Biochemist: A single phenylalanine stands among the valines and threonines of this site, a surface made mostly of beta strands on a LuxR family transcriptional regulator.

The target sequence is: MKALFAALLIAGVMHNAPALARTSSASPLIGRWTVDVSRLPMPPEARPKSATIAFADAGEGKWTTHVDIVDAGGGESHAVGTTALDGTAAPVQGSPEADTVALKSPAPNVLVMALAREGVPASTRVYAVAADGKSLVETAVYFGDNGLPIMRTHYFTRVR

The starting minibinder, 64 residues long, is: MLFDYFDYEEYYDEAFAEAAAQLYNASLKLGMDEESAKKLAKEFYEELKKVLKELEKEEEEEEE

Predicted structure:
């Protein structure tokens, strides 16, 4: 996986959960979202084959985030983390970029995600859901090789 | 939930300011100088607002 373009990085395990990503009645962010790879600002041969992010209510005020990426060469990354929405950092497993995630939802359709590795910030990401509940946009800043910031916007649609 | 208030622009503005503050603090932790961290956070804030405006226009589908 090309970490420089790593899509997002972290996911929650919400497999099967039912599913129910349908209306996400508690939050419009809840559900599963797939990125439109054709809009990614990179050469076609470098684009991932797919990338999805899922947010699920894990009870007790926590959400599980799950990110699944299949890179251009077919390598897979499956990252998962569960944390509260109050900015508390919690472990992430399976991410090539981060070992902790923190989430805040300062508006019902906005989620702020902070990712770090060994205490060092890796990225800050904002997810915003459109009014129709079917489009999600991620605006992310991550820090590349020598610490230089890179800002990217990625467009997702709701699966199902 | 009914707590999304009628003023979308002001409401999102506060949320995006919070996100920019998070980025500012992360930048400082990485050793970025304060002026550069402020500039980056401002650029992020402005990009967030721009993306929101694009989402609102797309909903209308009407050509300008």

How do they fit together?

Structural biologist: All structures and outcomes here are computed predictions, not laboratory measurements. The binder lays its second and third helices across the strands. Its L23, L30 and L40 surround that phenylalanine, target F143, and its E18 forms a salt bridge with target K104. Residues numbered above 100 are always the target's, and lower ones are the binder's unless stated. Each design is compared with the baseline, the best design so far.

Biochemist: What does E18->D/S27->A/E47->A/L55->M do?

Structural biologist: It is predicted to be damaging. D18 keeps the salt bridge but loses target P106, and A47 only grazes M151, where glutamate rests more fully. M55 trades V137 for A128, V129 and A130, while position 27 still just brushes F143. The shorter side chains may cost packing, but no single swap can be blamed.

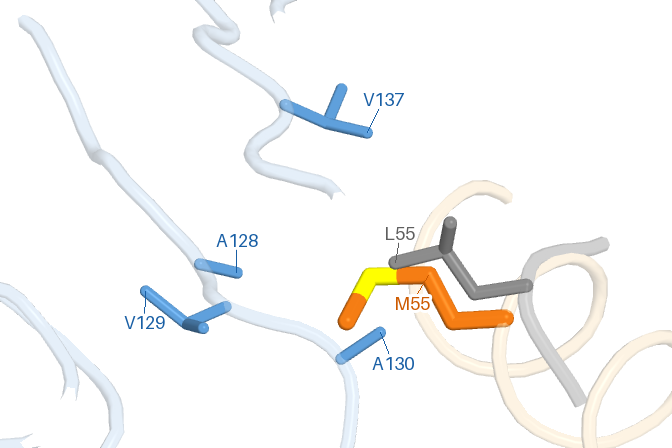
L55->M, with the old side chain in gray, the new one in orange, and target A128, V129, A130 and V137 in blue. Dashes in these pictures mark polar contacts in a single prediction; some don't hold up in repeat predictions, and the text doesn't count them.

Biochemist: And A19->M?

Structural biologist: That is predicted to be severely damaging. A19, on the second helix, sits against target V112, and with methionine the binder cannot be placed reliably. The helix probably lies too close to the strands to admit a long side chain.

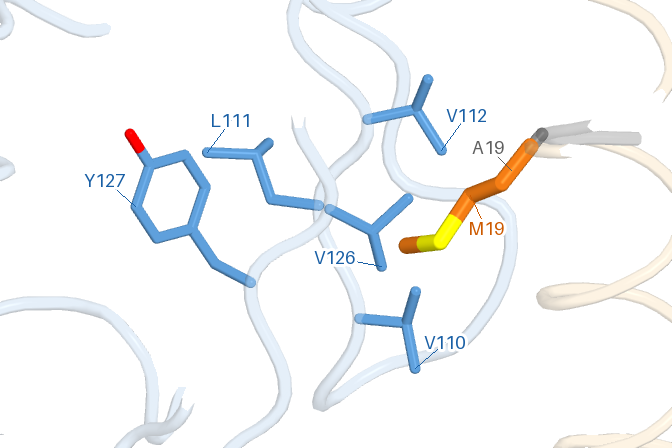
A19->M laid onto the earlier design's pose, near target V110, V112 and V126.

Biochemist: What about Y5->L, in the first helix?

Structural biologist: It is predicted to be tolerated, with no real change, so the baseline stays. Neither residue touches the target consistently. The pose shifts, with E54 gaining a hydrogen bond to target Y155 and F16 losing V110, changes that may offset each other.

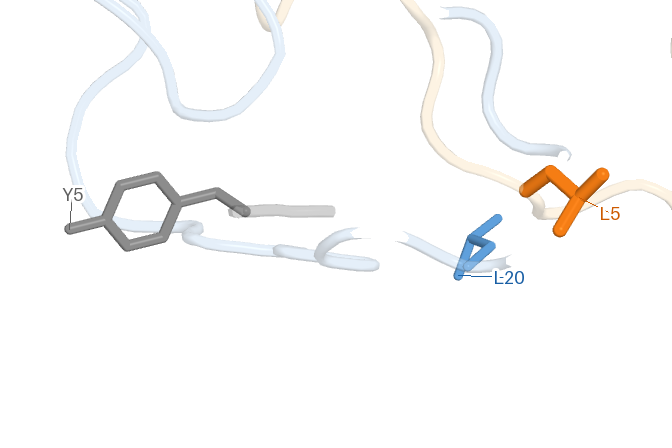
Y5->L, with the old binder laid onto the new pose and target L20 drawn.

Biochemist: How does A26->E fare?

Structural biologist: This swap is predicted to be highly damaging. Both residues meet target P121, but Q22 now loses A114 and L23 loses T124. A larger, charged group against a nonpolar proline ring may disturb the seating of the second helix.

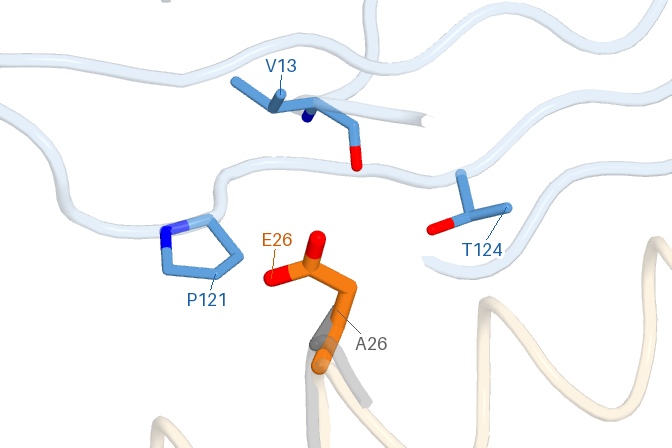
A26->E with target V13, P121 and T124.

Biochemist: What happens with F44->R?

Structural biologist: Arginine is predicted to be severely damaging. From the third helix, F44 covers target T124, V126, T139, V141 and M151, whereas the variant has no dependable pose. That largely hydrophobic patch presumably offers nothing to compensate for burying a charge.

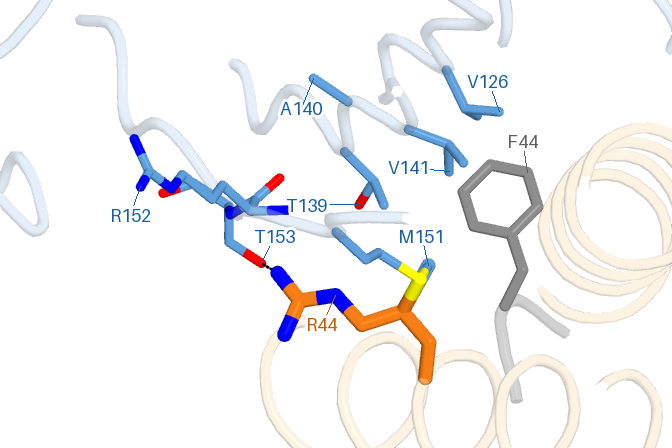
F44->R with target V126, T139, V141 and M151.

Biochemist: And reversing a charge, with E18->K?

Structural biologist: The reversal is predicted to be damaging. The salt bridge to target K104 and the contact with P106 disappear, K18 finds no steady partner, and the pose shifts. New hydrogen bonds from K29 to the G119 backbone and from E47 to T153 apparently cannot make up for the lost charge pair.

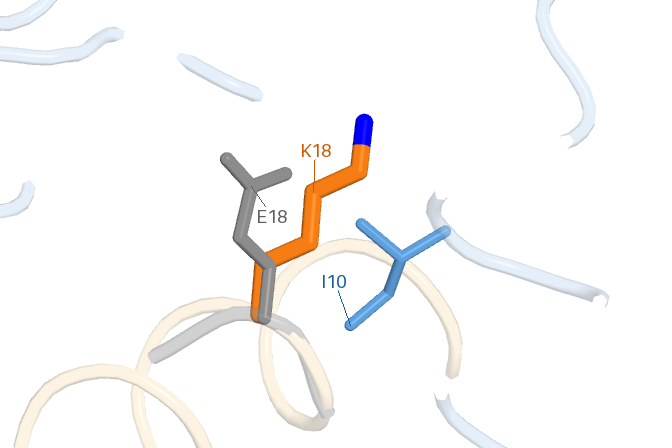
E18->K, with the old binder laid onto the new pose and target I10 drawn.

Biochemist: What comes of L55->F?

Structural biologist: It is predicted to be tolerated, but brings no gain and is not kept. Phenylalanine retains target V137 and adds A130, S135 and L136. There seems to be room at this end of the third helix, though more contact need not mean a better design.

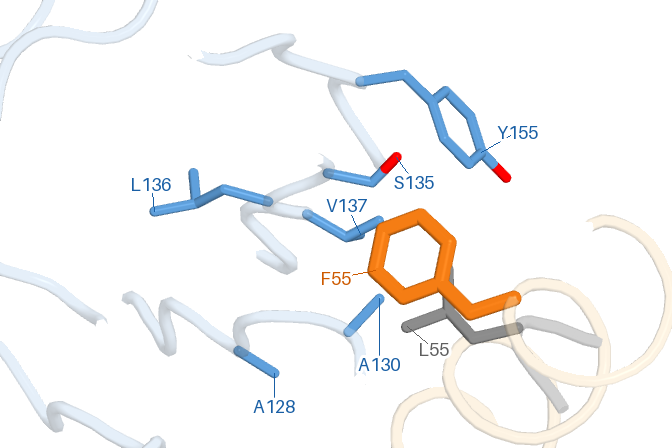
L55->F with target A130, S135, L136 and V137.

Biochemist: How about A15->V/A19->V/L23->R/A26->I?

Structural biologist: The combination is predicted to be severely damaging. In the baseline these alanines meet target P106, V112 and P121, respectively, and L23 lies against T124, V141 and F143. The variant has no reliable placement. Added bulk or a buried charge could be responsible, but their effects cannot be separated.

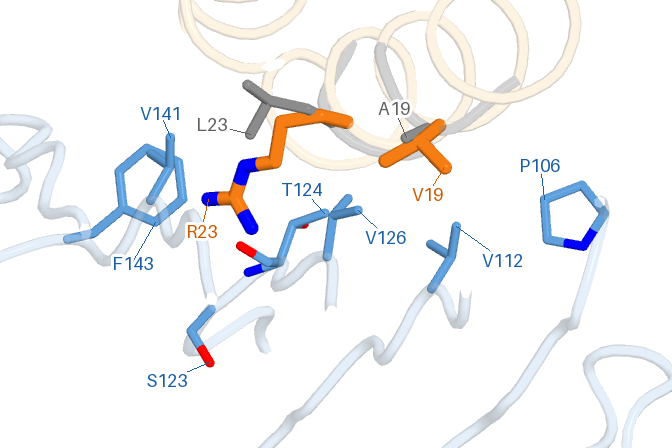
L23->R and A19->V laid onto the earlier design's pose, near target V112, T124, V141 and F143.

Biochemist: What does Y11->E do?

Structural biologist: It is predicted to be advantageous, and becomes the baseline. Y11, in a loop, leans on target A107 and P108, while glutamate makes no lasting contact. K29 gains a hydrogen bond to the G119 backbone and Q22 loses A114. Both changes also accompany E18->K, so the contacts do not readily explain the gain.

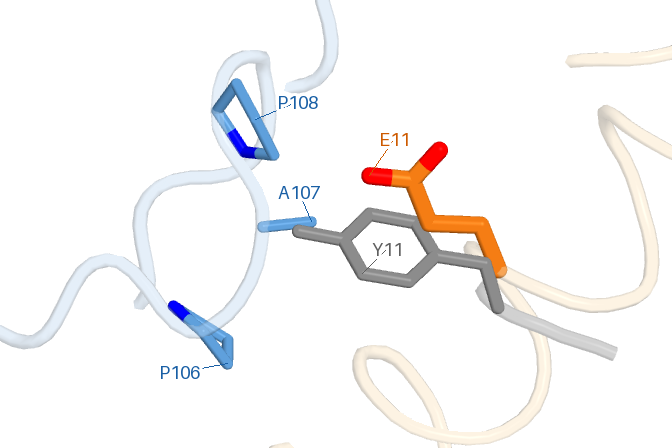
Y11->E with target P106, A107 and P108.

Biochemist: From there, what about Y12->V/A15->F/A19->V/E59->Q?

Structural biologist: That design is predicted to be highly damaging. V12 loses tyrosine's hydrogen bond to target N109 and its contact with V110. F15 reaches K104 and V112, V19 stays against V112, and Q59 removes a like charge near D132. The pose shifts, breaking the E18 salt bridge and parting L23 from T124 and L40 from F143. Crowding at 15 and 19 is a plausible but unproven cause.

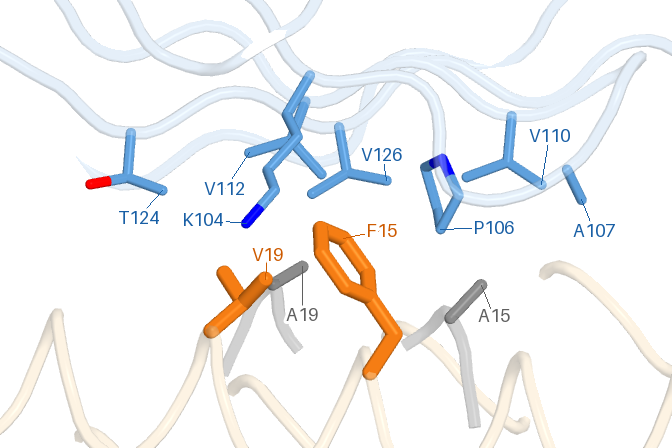
A15->F and A19->V with target K104, P106, V110 and V112.

Biochemist: And S27->I?

Structural biologist: Isoleucine is predicted to be severely damaging. Serine only skims target F143, yet this replacement leaves no trustworthy pose. A position with little contact may still lack space for a branched side chain.

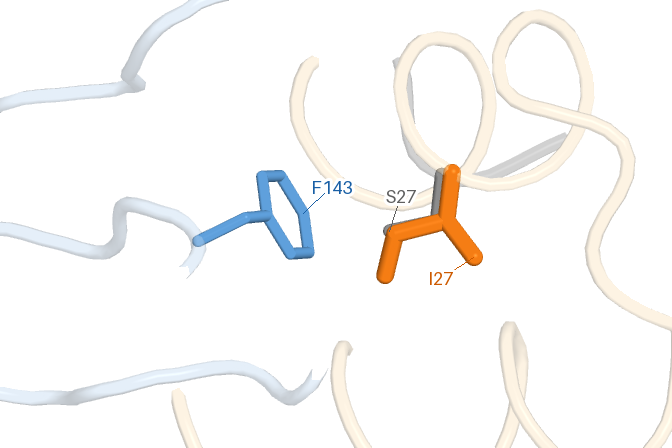
S27->I beside target F143.

Biochemist: How does A19->G fare?

Structural biologist: Glycine is predicted to be advantageous, and joins E11 in the baseline. Alanine's contact with target V112 gives way to light touches on V112, T124 and V126, while F16 gains V126 and A128 and Q22 regains A114. Glycine usually costs helix stability, but here losing the methyl may let its neighbours settle closer. That fits the poor showing of the designs with methionine or valine at 19.

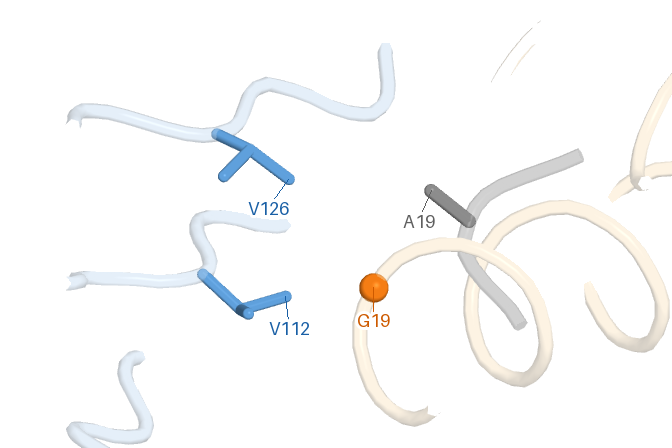
A19->G with target V112 and V126.

Biochemist: What happens with E43->R?

Structural biologist: It is predicted to be tolerated, leaving the baseline as it is. Arginine rests against target M151, which glutamate hardly reaches. Neither forms a salt bridge with the target, which may be why the sign of the charge matters little.

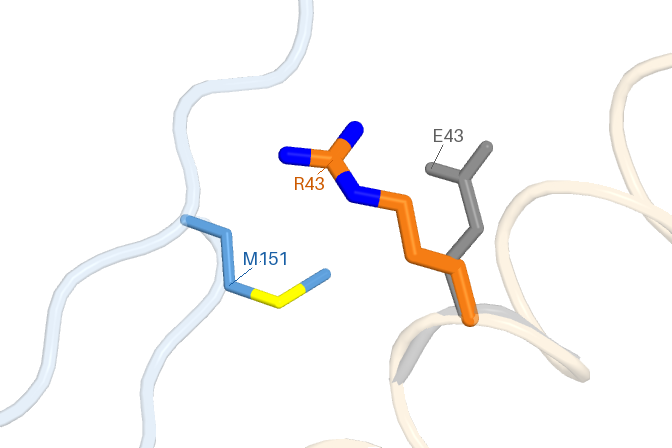
E43->R beside target M151.

Biochemist: And F44->L?

Structural biologist: That swap is predicted to be damaging. Of the broad patch under the ring, leucine keeps only target T139, and L23 also loses F143. It does less harm than arginine, but hydrophobicity alone seems insufficient without the ring's breadth.

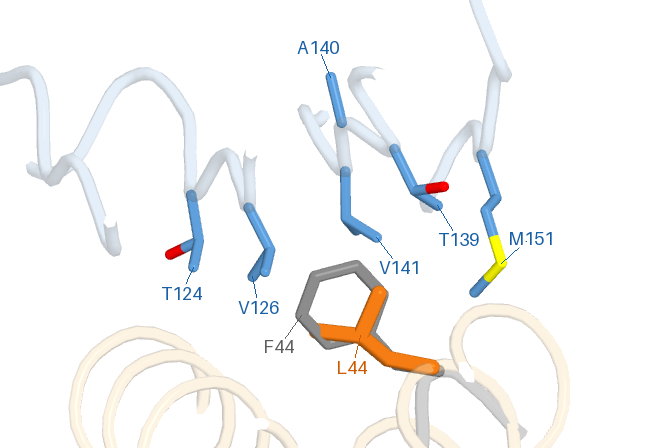
F44->L with target T124, V126, T139, A140, V141 and M151.

Biochemist: What about S27->A/L48->I/V51->G/L52->F?

Structural biologist: This set is predicted to be advantageous, and all of it enters the baseline. A27 still brushes target F143, and I48 keeps V126 and T139. G51 largely gives up valine's contacts with V137 and T153, while F52 keeps A128 and adds V137. E47 also gains a hydrogen bond to T153. Glycine may make room for the neighbouring ring, but the credit belongs to the group.

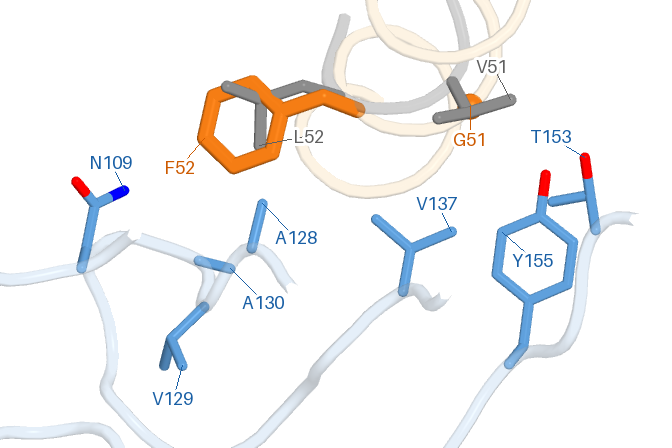
L52->F and V51->G with target A128, V137, T153 and Y155.

Biochemist: What does E64->Q do?

Structural biologist: It is predicted to be tolerated, making no appreciable difference, and is not adopted. Neither side chain, at the binder's very tip, holds a contact with the target.

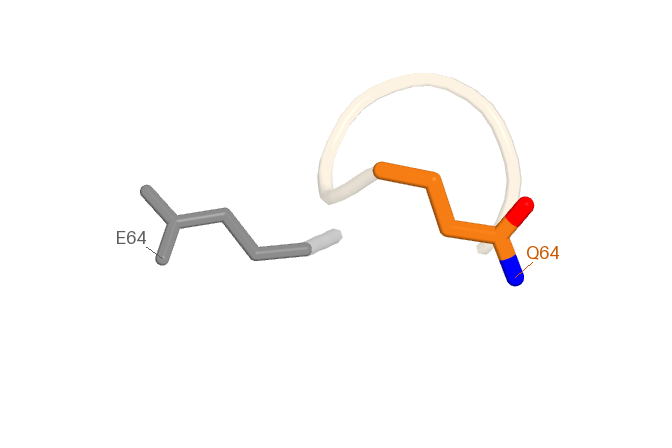
E64->Q, with no target residue close enough to be drawn.

Biochemist: How about Q22->V/L23->A/N25->H/E43->Q?

Structural biologist: Together they are predicted to be tolerated, and the baseline stands. V22 loses target A114, A23 keeps T124 but loses V141 and F143, and E47 lets go of T139 and T153. In return, Q43 and L40 meet M151 and A26 meets F143. Position 25 makes no steady contact either way. The new packing may balance the losses.

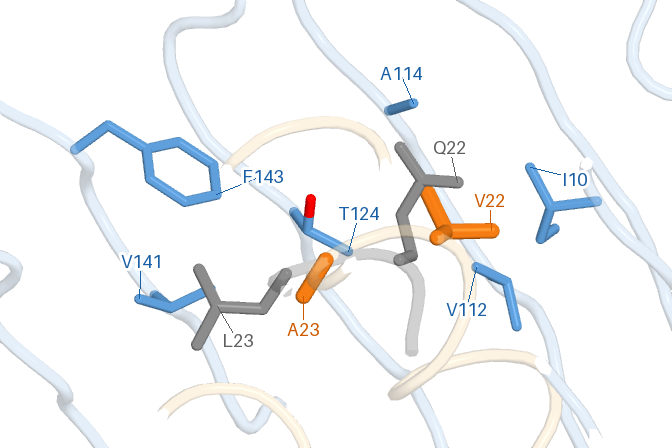
Q22->V and L23->A with target V112, A114, T124, V141 and F143.

Biochemist: And A26->L?

Structural biologist: Leucine is predicted to be damaging. It meets target P121 just as alanine does, so the contacts give no explanation. Since glutamate also does harm here, size may matter even without a charge.

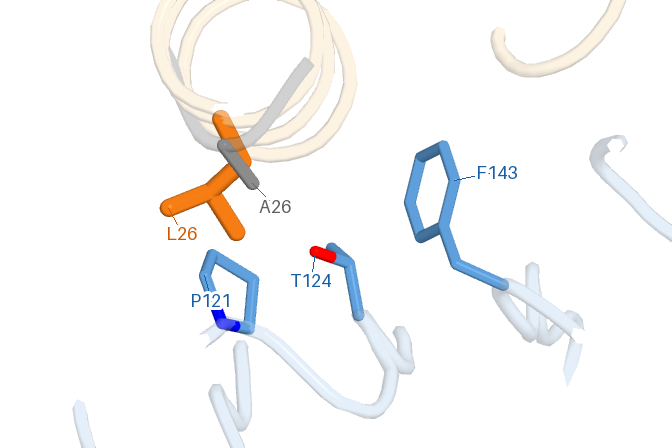
A26->L with target P121, T124 and F143.

Biochemist: What does E43->R do on the current baseline?

Structural biologist: Again it is predicted to be tolerated, with no gain to carry forward. Arginine makes fuller contact with target M151 than glutamate does, while E47 loses its hydrogen bond to T153.

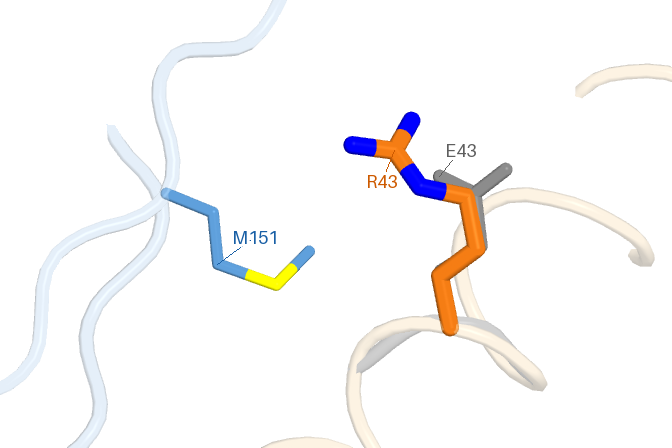
E43->R with target M151.

Biochemist: Which design is best overall?

Structural biologist: The one carrying Y11->E/A19->G/S27->A/L48->I/V51->G/L52->F. It is predicted to be far better than the start, and its interface is modelled with confidence.

Its sequence is: MLFDYFDYEEEYDEAFAEGAAQLYNAALKLGMDEESAKKLAKEFYEEIKKGFKELEKEEEEEEE

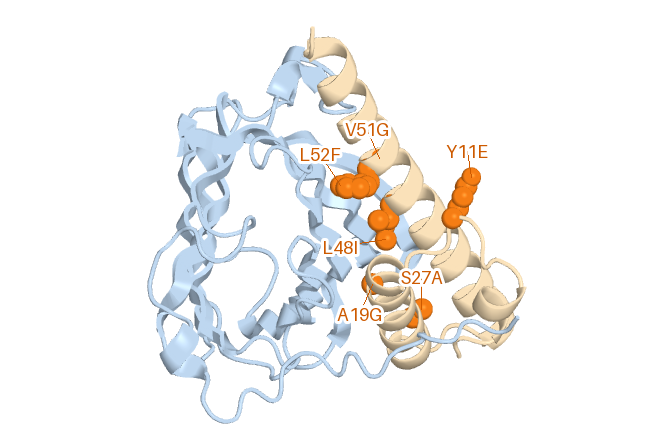
The whole final complex, with the target in pale blue, the binder in pale orange and side chains that differ from the start as orange spheres.

Biochemist: So what does this target want from a binder?

Structural biologist: The predictions favor two helices pressing a mostly hydrophobic face close to the strands. At its centre they favor a broad aromatic ring, F44, over target V126, T139, V141 and M151. Leucines at 23, 30 and 40 surround F143, though alanine at 23 is tolerated alongside other swaps. F16, I48, F52 and L55 extend the nonpolar cover across V110, V126, A128 and V137, with the G51 and F52 pairing supported only as part of a larger set.

Polar contacts line the edges. Glutamate is favored at 18, opposite target K104, and over tyrosine at 11, for unclear reasons. The best model also pairs E58 with target R39 and has hydrogen bonds from K29 to the G119 backbone and from E47 to T153, although no design isolates their worth. Positions 5, 43, 55 and 64 show some freedom.

Where the second helix faces the target, the predictions favor small residues: glycine at 19, alanine at 26, and alanine or serine at 27. They argue against bulk at those positions, a negative charge at 26, a positive charge at 18 or 44, and trading the ring at 44 for a smaller hydrophobic side chain.